The chemical problem at this site is how to cover a mixed surface: the target's strands and loops place hydrophobic and aromatic side chains right beside acidic and basic ones, so a binder has to bury the former without stranding the latter. The target is a YwqK family antitoxin from a Flavobacteriales bacterium, and the binder is a nanobody, numbered sequentially along its chain. Every structure and binding effect described here is computed, not measured.

Target: MKVIILSIALFTAVSLSAQDATGTKYNADGSVHSTCVIEGDHVWVTEYYSDGSVKEKGSYYRTLPDGPWERYDASGDLVVRGYFRQGRRDGRWQFFKTTDGGQMELYYETGVMVSGERYNAGGEVVEKR

Starting nanobody: QVQLQESGGGLVQAGGSLRLSCAASGYTSSIKFMGWYRQAPGKEREFVAAIVFAGITNYADSVKGRFTISRDNAKNTVYLQMNSLKPEDTAVYYCAAFTGGLGYTTYWGQGTQVTVSS

Predicted complex (target, then binder):
């Protein structure tokens, strides 16, 4: 059983910058589907499961994924963490709870995977690239 | 698949206005963002404006205060109202749609020419 405590930080939009704003998208049943916050040229988006737990969060720079990104499963466990730069995967990408119970770390430079490691459920390296 | 069709381009004198439209069709439920980019001859395509779900908007500094992006969800259509046009706004304007998230994909229209004469 998952208990979700939602801390809704109410950001009043202050017109000192026309780029600071918040928004909410709802499912048909009235539950929250997604929220976003605009800060400068970045849009920070959080998407939720129907029970209100976080499904995915990250940012966009002028419509392109940029910065840190995370995805969670319905139980609230992190399943993907990575970074984008100008719409391309960049840096370390971690994939948790793979089908064999392990995890994977891949390293990207400008959208190209340059190395990686696969780990079994016990945390031991079983593949290197 | 998402298809985008732009309209509303043309020739206008400096200081004038134009309104661009972009109708989306196909698998439009996957779209998180729609927006406009432009490309002048000899230049790279550049961001103009975007609209996120719930009507939140973002603009390039060069168009802020002059351009307004808006959305008609019932028609799957976005608009770009362009006021106080300058010769520097002359470009092909492209509608774009973005699926967002870790499976990020972009769809582009064919473009519509906007020409601003002085």

## Variant 1: positions 53 and 104

F to L at position 53, with Y to M at position 104, gives a large predicted loss against the starting design, which is the initial running best. In CDR2, F53 lies against target K25, S34, T35, C36 and V45. In CDR3, Y104 packs against target Y60, T63, L64 and P65 and hydrogen-bonds to the T63 backbone. Both rings disappear together and no reliable pose emerges, so the blame cannot be divided.

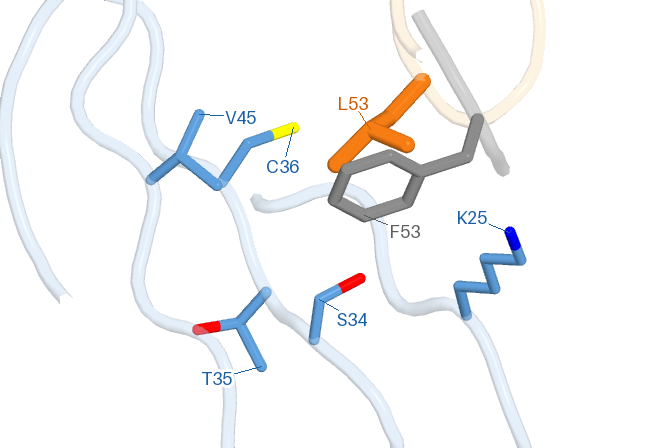
F to L at position 53 beside target K25, S34, C36 and V45, with the old side chain gray, the new one orange and target residues blue. In every panel, a dashed line is a polar contact in that particular model; some don't hold up in repeat predictions, and the text doesn't count them.

## Variant 2: positions 101 and 104

Changing G to K at position 101 and Y to N at position 104 is predicted to be deleterious. Binder G101 normally makes a backbone hydrogen bond to target Y60. The variant's placement is uncertain, but asparagine's amide is probably a poor substitute for tyrosine's broad ring.

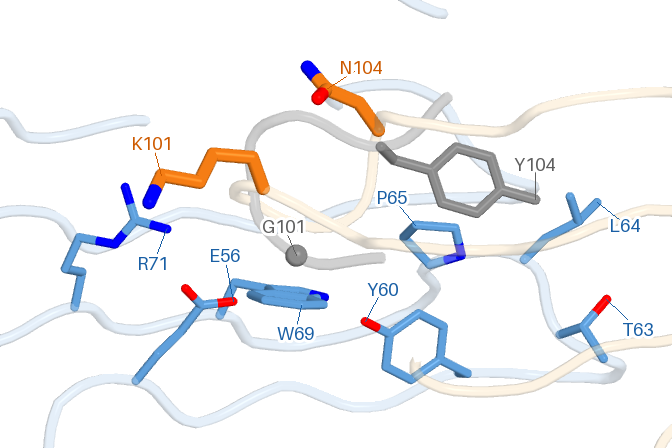
G to K at position 101 and Y to N at position 104, with target E56, Y60, T63 and P65.

## Variant 3: position 54

A to I at position 54 is expected to reduce affinity. Alanine sits against target G23, and isoleucine reaches on to K25 and C36. Meanwhile, binder F53 loses target S34, T35 and V45, suggesting that the extra bulk displaces a more valuable neighbor.

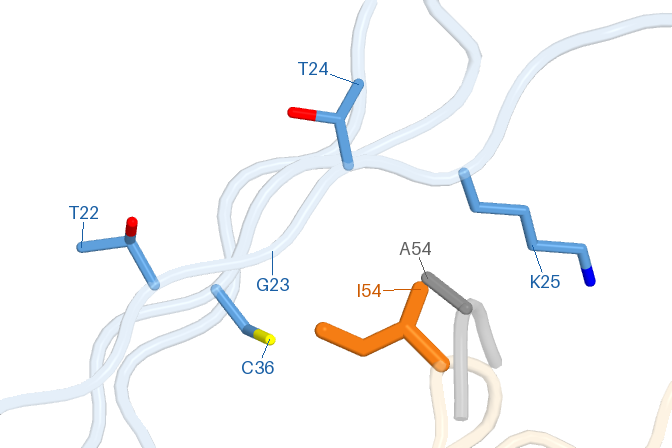
A to I at position 54, near target G23, K25 and C36.

## Variant 4: positions 100 and 104

For G to N at position 100 plus Y to R at position 104, the predicted effect is strongly negative. Binder G100 only grazes target Y60, whereas Y104 is well packed. Losing that ring or restricting the glycine backbone could each matter, but the modelled complex is too uncertain to say.

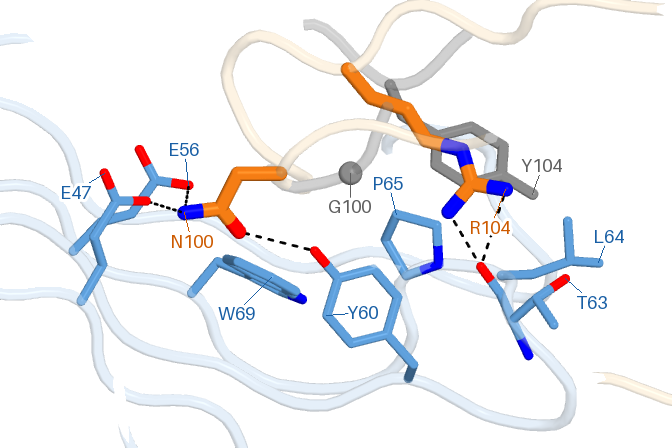
G to N at position 100 and Y to R at position 104, with target Y60, T63, L64 and P65.

## Variant 5: positions 98 and 101

F to S at position 98 and G to R at position 101 together bring a predicted loss. Serine trades phenylalanine's packing on target T63 for a hydrogen bond to its backbone and contact with Y60. Arginine gives up glycine's bond to Y60 and approaches target R71, where like charges may repel. Binder Y37 also loses its hydrogen bond to T63.

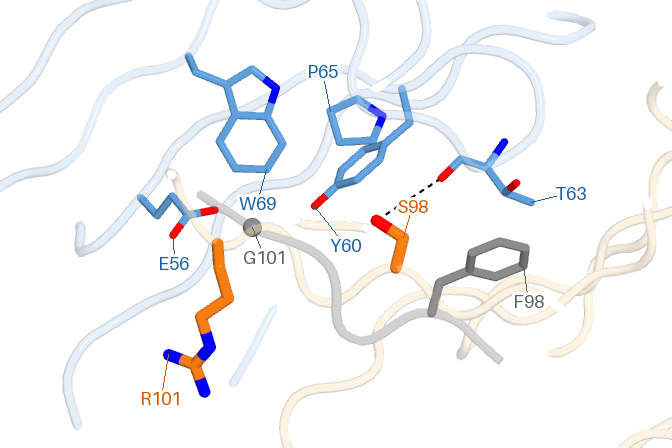
F to S at position 98 and G to R at position 101, near target E56, Y60 and T63.

## Variant 6: position 104

Y to K at position 104 is predicted to be damaging, and the nanobody no longer docks convincingly. This isolates the tyrosine: a flexible, charged chain apparently cannot replace a ring that both covers target L64 and P65 and bonds to the T63 backbone.

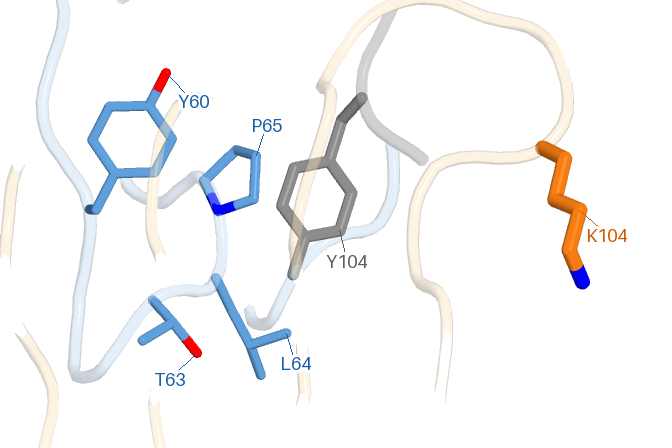
Y to K at position 104, overlaid on the earlier design's pose, with target Y60, T63, L64 and P65.

## Variant 7: position 56

I to L at position 56 is predicted to be neutral and is not kept. Leucine retains isoleucine's packing on target A21, T22 and I38 and adds G23 and C36. This patch seems to accept either hydrophobic shape.

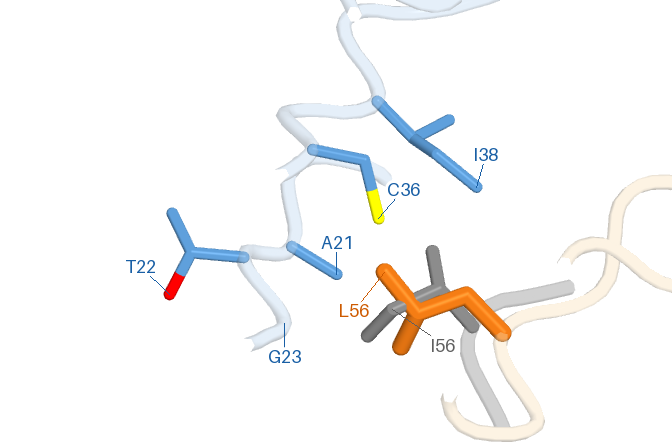
I to L at position 56, among target A21, T22, G23, C36 and I38.

## Variant 8: position 101

A large predicted loss follows from G to P at position 101. Glycine's backbone bonds to target Y60, while proline lacks an amide hydrogen and restricts the chain. No dependable pose is found, but a plausible cost is distortion of the loop that holds binder L102 against target W69, V80 and W93.

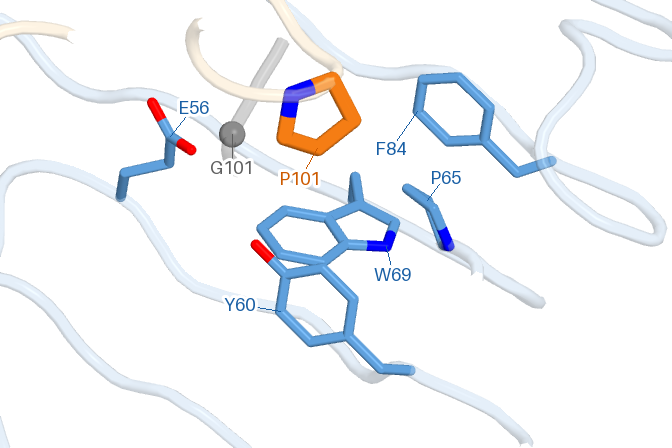
G to P at position 101, near target E56, Y60 and W69.

## Variant 9: positions 57 and 101

T to S at position 57 with G to H at position 101 is predicted to be tolerated, with no advantage, so the running best stays. Neither residue at 57 holds a steady contact. Histidine hydrogen-bonds to target E47 and Y60 and packs on E56, Y60 and W69, so a side chain can fit here. However, binder L102 loses its backbone bond to E56, which may offset those additions.

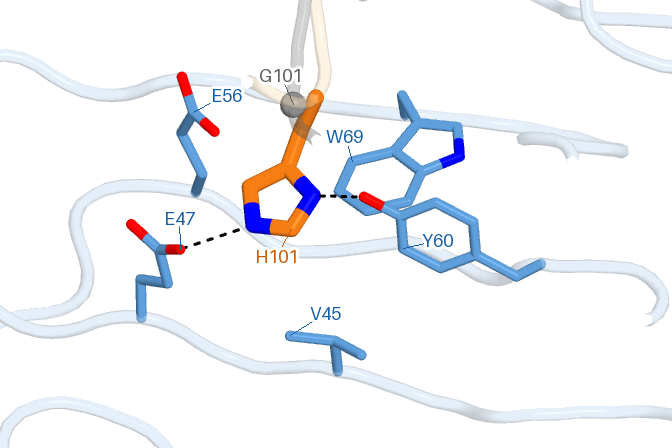
G to H at position 101, with target E47, E56, Y60 and W69.

## Variant 10: positions 28 and 58

T to I at position 28 and N to Q at position 58 leave predicted binding about the same, and neither is retained. Position 28 stays off the interface. Where asparagine merely brushes the target, glutamine bonds to the G40 backbone and packs on D41. Possibly cancelling this, binder K32 loses its salt bridge to target E47, and binder F53 loses some packing.

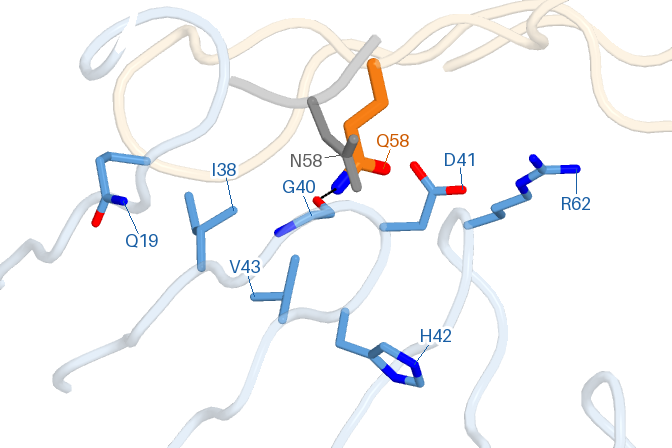
N to Q at position 58, beside target G40 and D41.

## Variant 11: position 53

The predicted effect of F to M at position 53 is negative. Methionine keeps target S34, T35 and C36 but misses K25 and V45. A flat ring probably spans these strands better than a narrow, flexible chain.

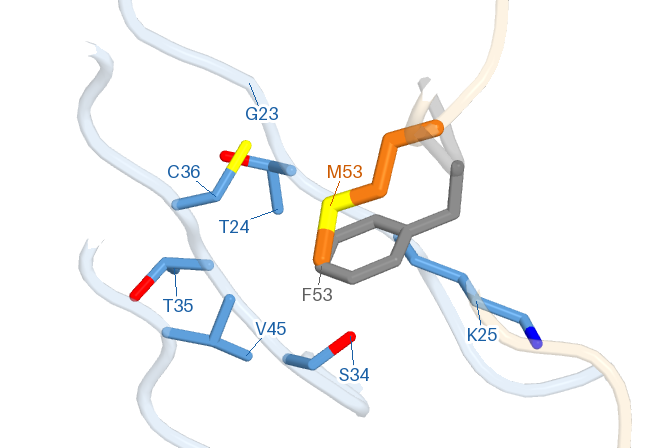
F to M at position 53, with target K25, S34, T35, C36 and V45.

## Variant 12: positions 33 and 98

Combining F to W at position 33 with F to I at position 98 is expected to reduce affinity. In CDR1, tryptophan keeps phenylalanine's contacts with target Y60 and T63 but loses V43, despite being larger. Isoleucine at 98 no longer holds T63. Either change could be responsible.

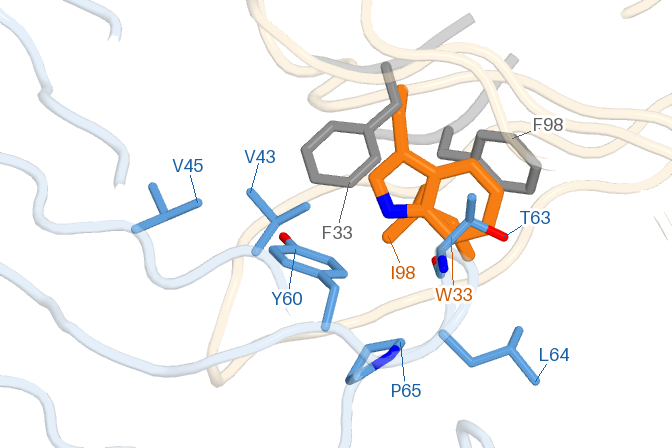
F to W at position 33 and F to I at position 98, near target V43, Y60 and T63.

## Variant 13: positions 52 and 98

V to R at position 52, paired with F to N at position 98, is predicted to be severely damaging. Binder V52 rests on target V43, and F98 on T63. The variant has no trustworthy pose, though a long, charged arginine would plausibly fit badly among target C36, I38 and V43.

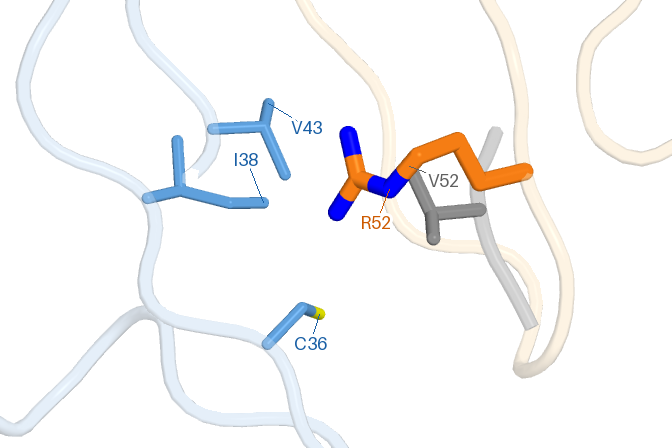
V to R at position 52, with target C36, I38 and V43.

## Variant 14: positions 32 and 58

K to R at position 32 with N to L at position 58 gives a predicted gain and becomes the running best. Arginine preserves lysine's salt bridge to target E47, packs on V45 and Y60, and hydrogen-bonds to Y60, as suits its flat, donor-rich end. Leucine turns asparagine's glancing contacts into packing on target R62. Binder G101 loses its bond to Y60 and L102 its contact with target F84. Neither substitution can be credited separately.

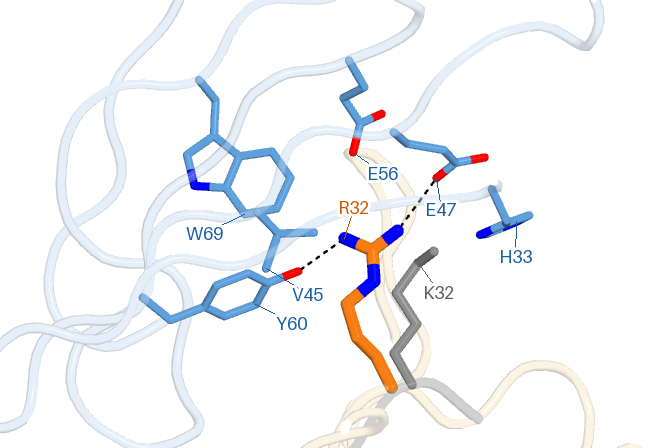
K to R at position 32, with target V45, E47, E56 and Y60.

## Variant 15: positions 56 and 103

On that background, I to L at position 56 plus G to D at position 103 is predicted to be beneficial, and both carry forward. Leucine keeps the packing on target A21, T22 and I38. Aspartate just reaches target R71, where glycine had no steady contact. Binder L58 gains target I38 and V43, and binder G100 makes a backbone bond to target Y60. The leucine's earlier neutrality hints at a role for aspartate, but the background has changed, so this remains uncertain.

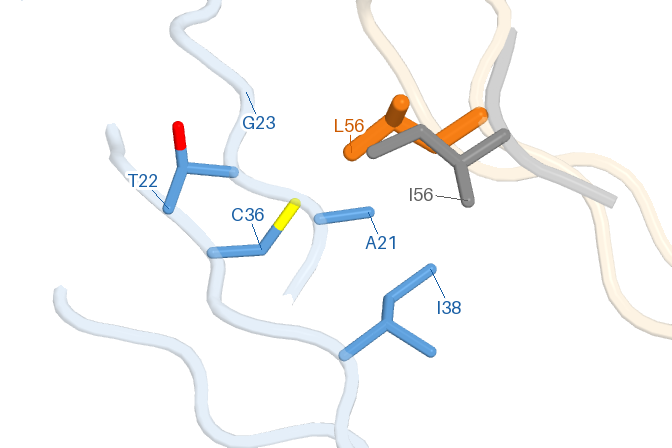
I to L at position 56, beside target A21, T22 and I38.

## Variant 16: position 52

V to T at position 52 is expected to enhance affinity and is kept. In the running best, valine only skims target C36 and I38, while the similarly sized threonine packs on C36. Binder S29 gains a backbone bond to target K25, and binder A54 reaches target T24. No hydrogen bond from the new hydroxyl appears, so the benefit may come from subtle reseating of the loops.

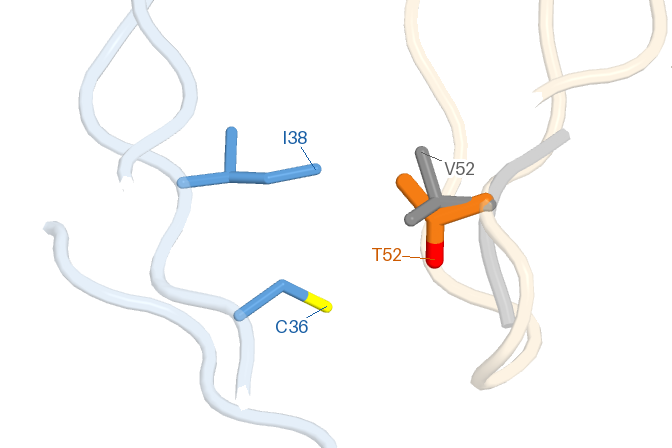
V to T at position 52, next to target C36 and I38.

## What the target favors

The overall best carries R32, T52, L56, L58 and D103, with a confidently modelled interface and a large predicted gain over the start.

Final nanobody: QVQLQESGGGLVQAGGSLRLSCAASGYTSSIRFMGWYRQAPGKEREFVAAITFAGLTLYADSVKGRFTISRDNAKNTVYLQMNSLKPEDTAVYYCAAFTGGLDYTTYWGQGTQVTVSS

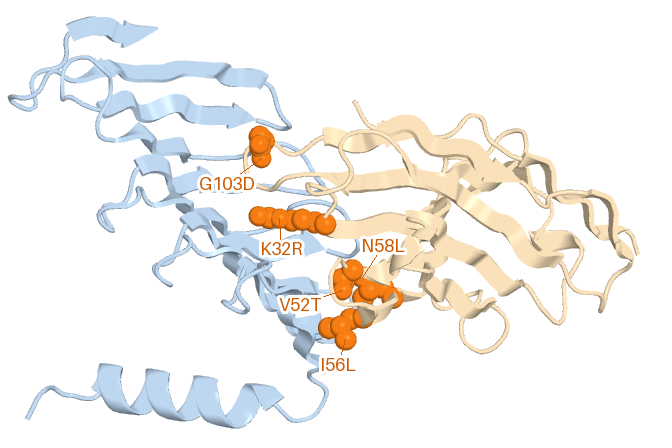
The whole final complex, with the target pale blue, the binder pale orange and side chains that differ from the start as orange spheres.

The predictions favor aromatic rings at binder positions 53, across the target's strands, and 104, against its T63 to P65 loop. Binder F33, Y37 and F98 also converge on target T63, and binder L102 fills the patch around target W69, V80 and W93, though none is tested alone.

Around these, the favored CDR2 has a compact threonine at 52, a small residue at 54 and aliphatic side chains at 56 and 58. Charges are best placed by an opposite partner: in the final model, binder R32 bridges target E47 and E56, and binder D103 bridges target R71, although it also lies near the like-charged E56. The predictions argue against removing the rings at 53 or 104, adding bulk at 54 and putting proline at 101, and, more tentatively, against long basic side chains at 52 or 101.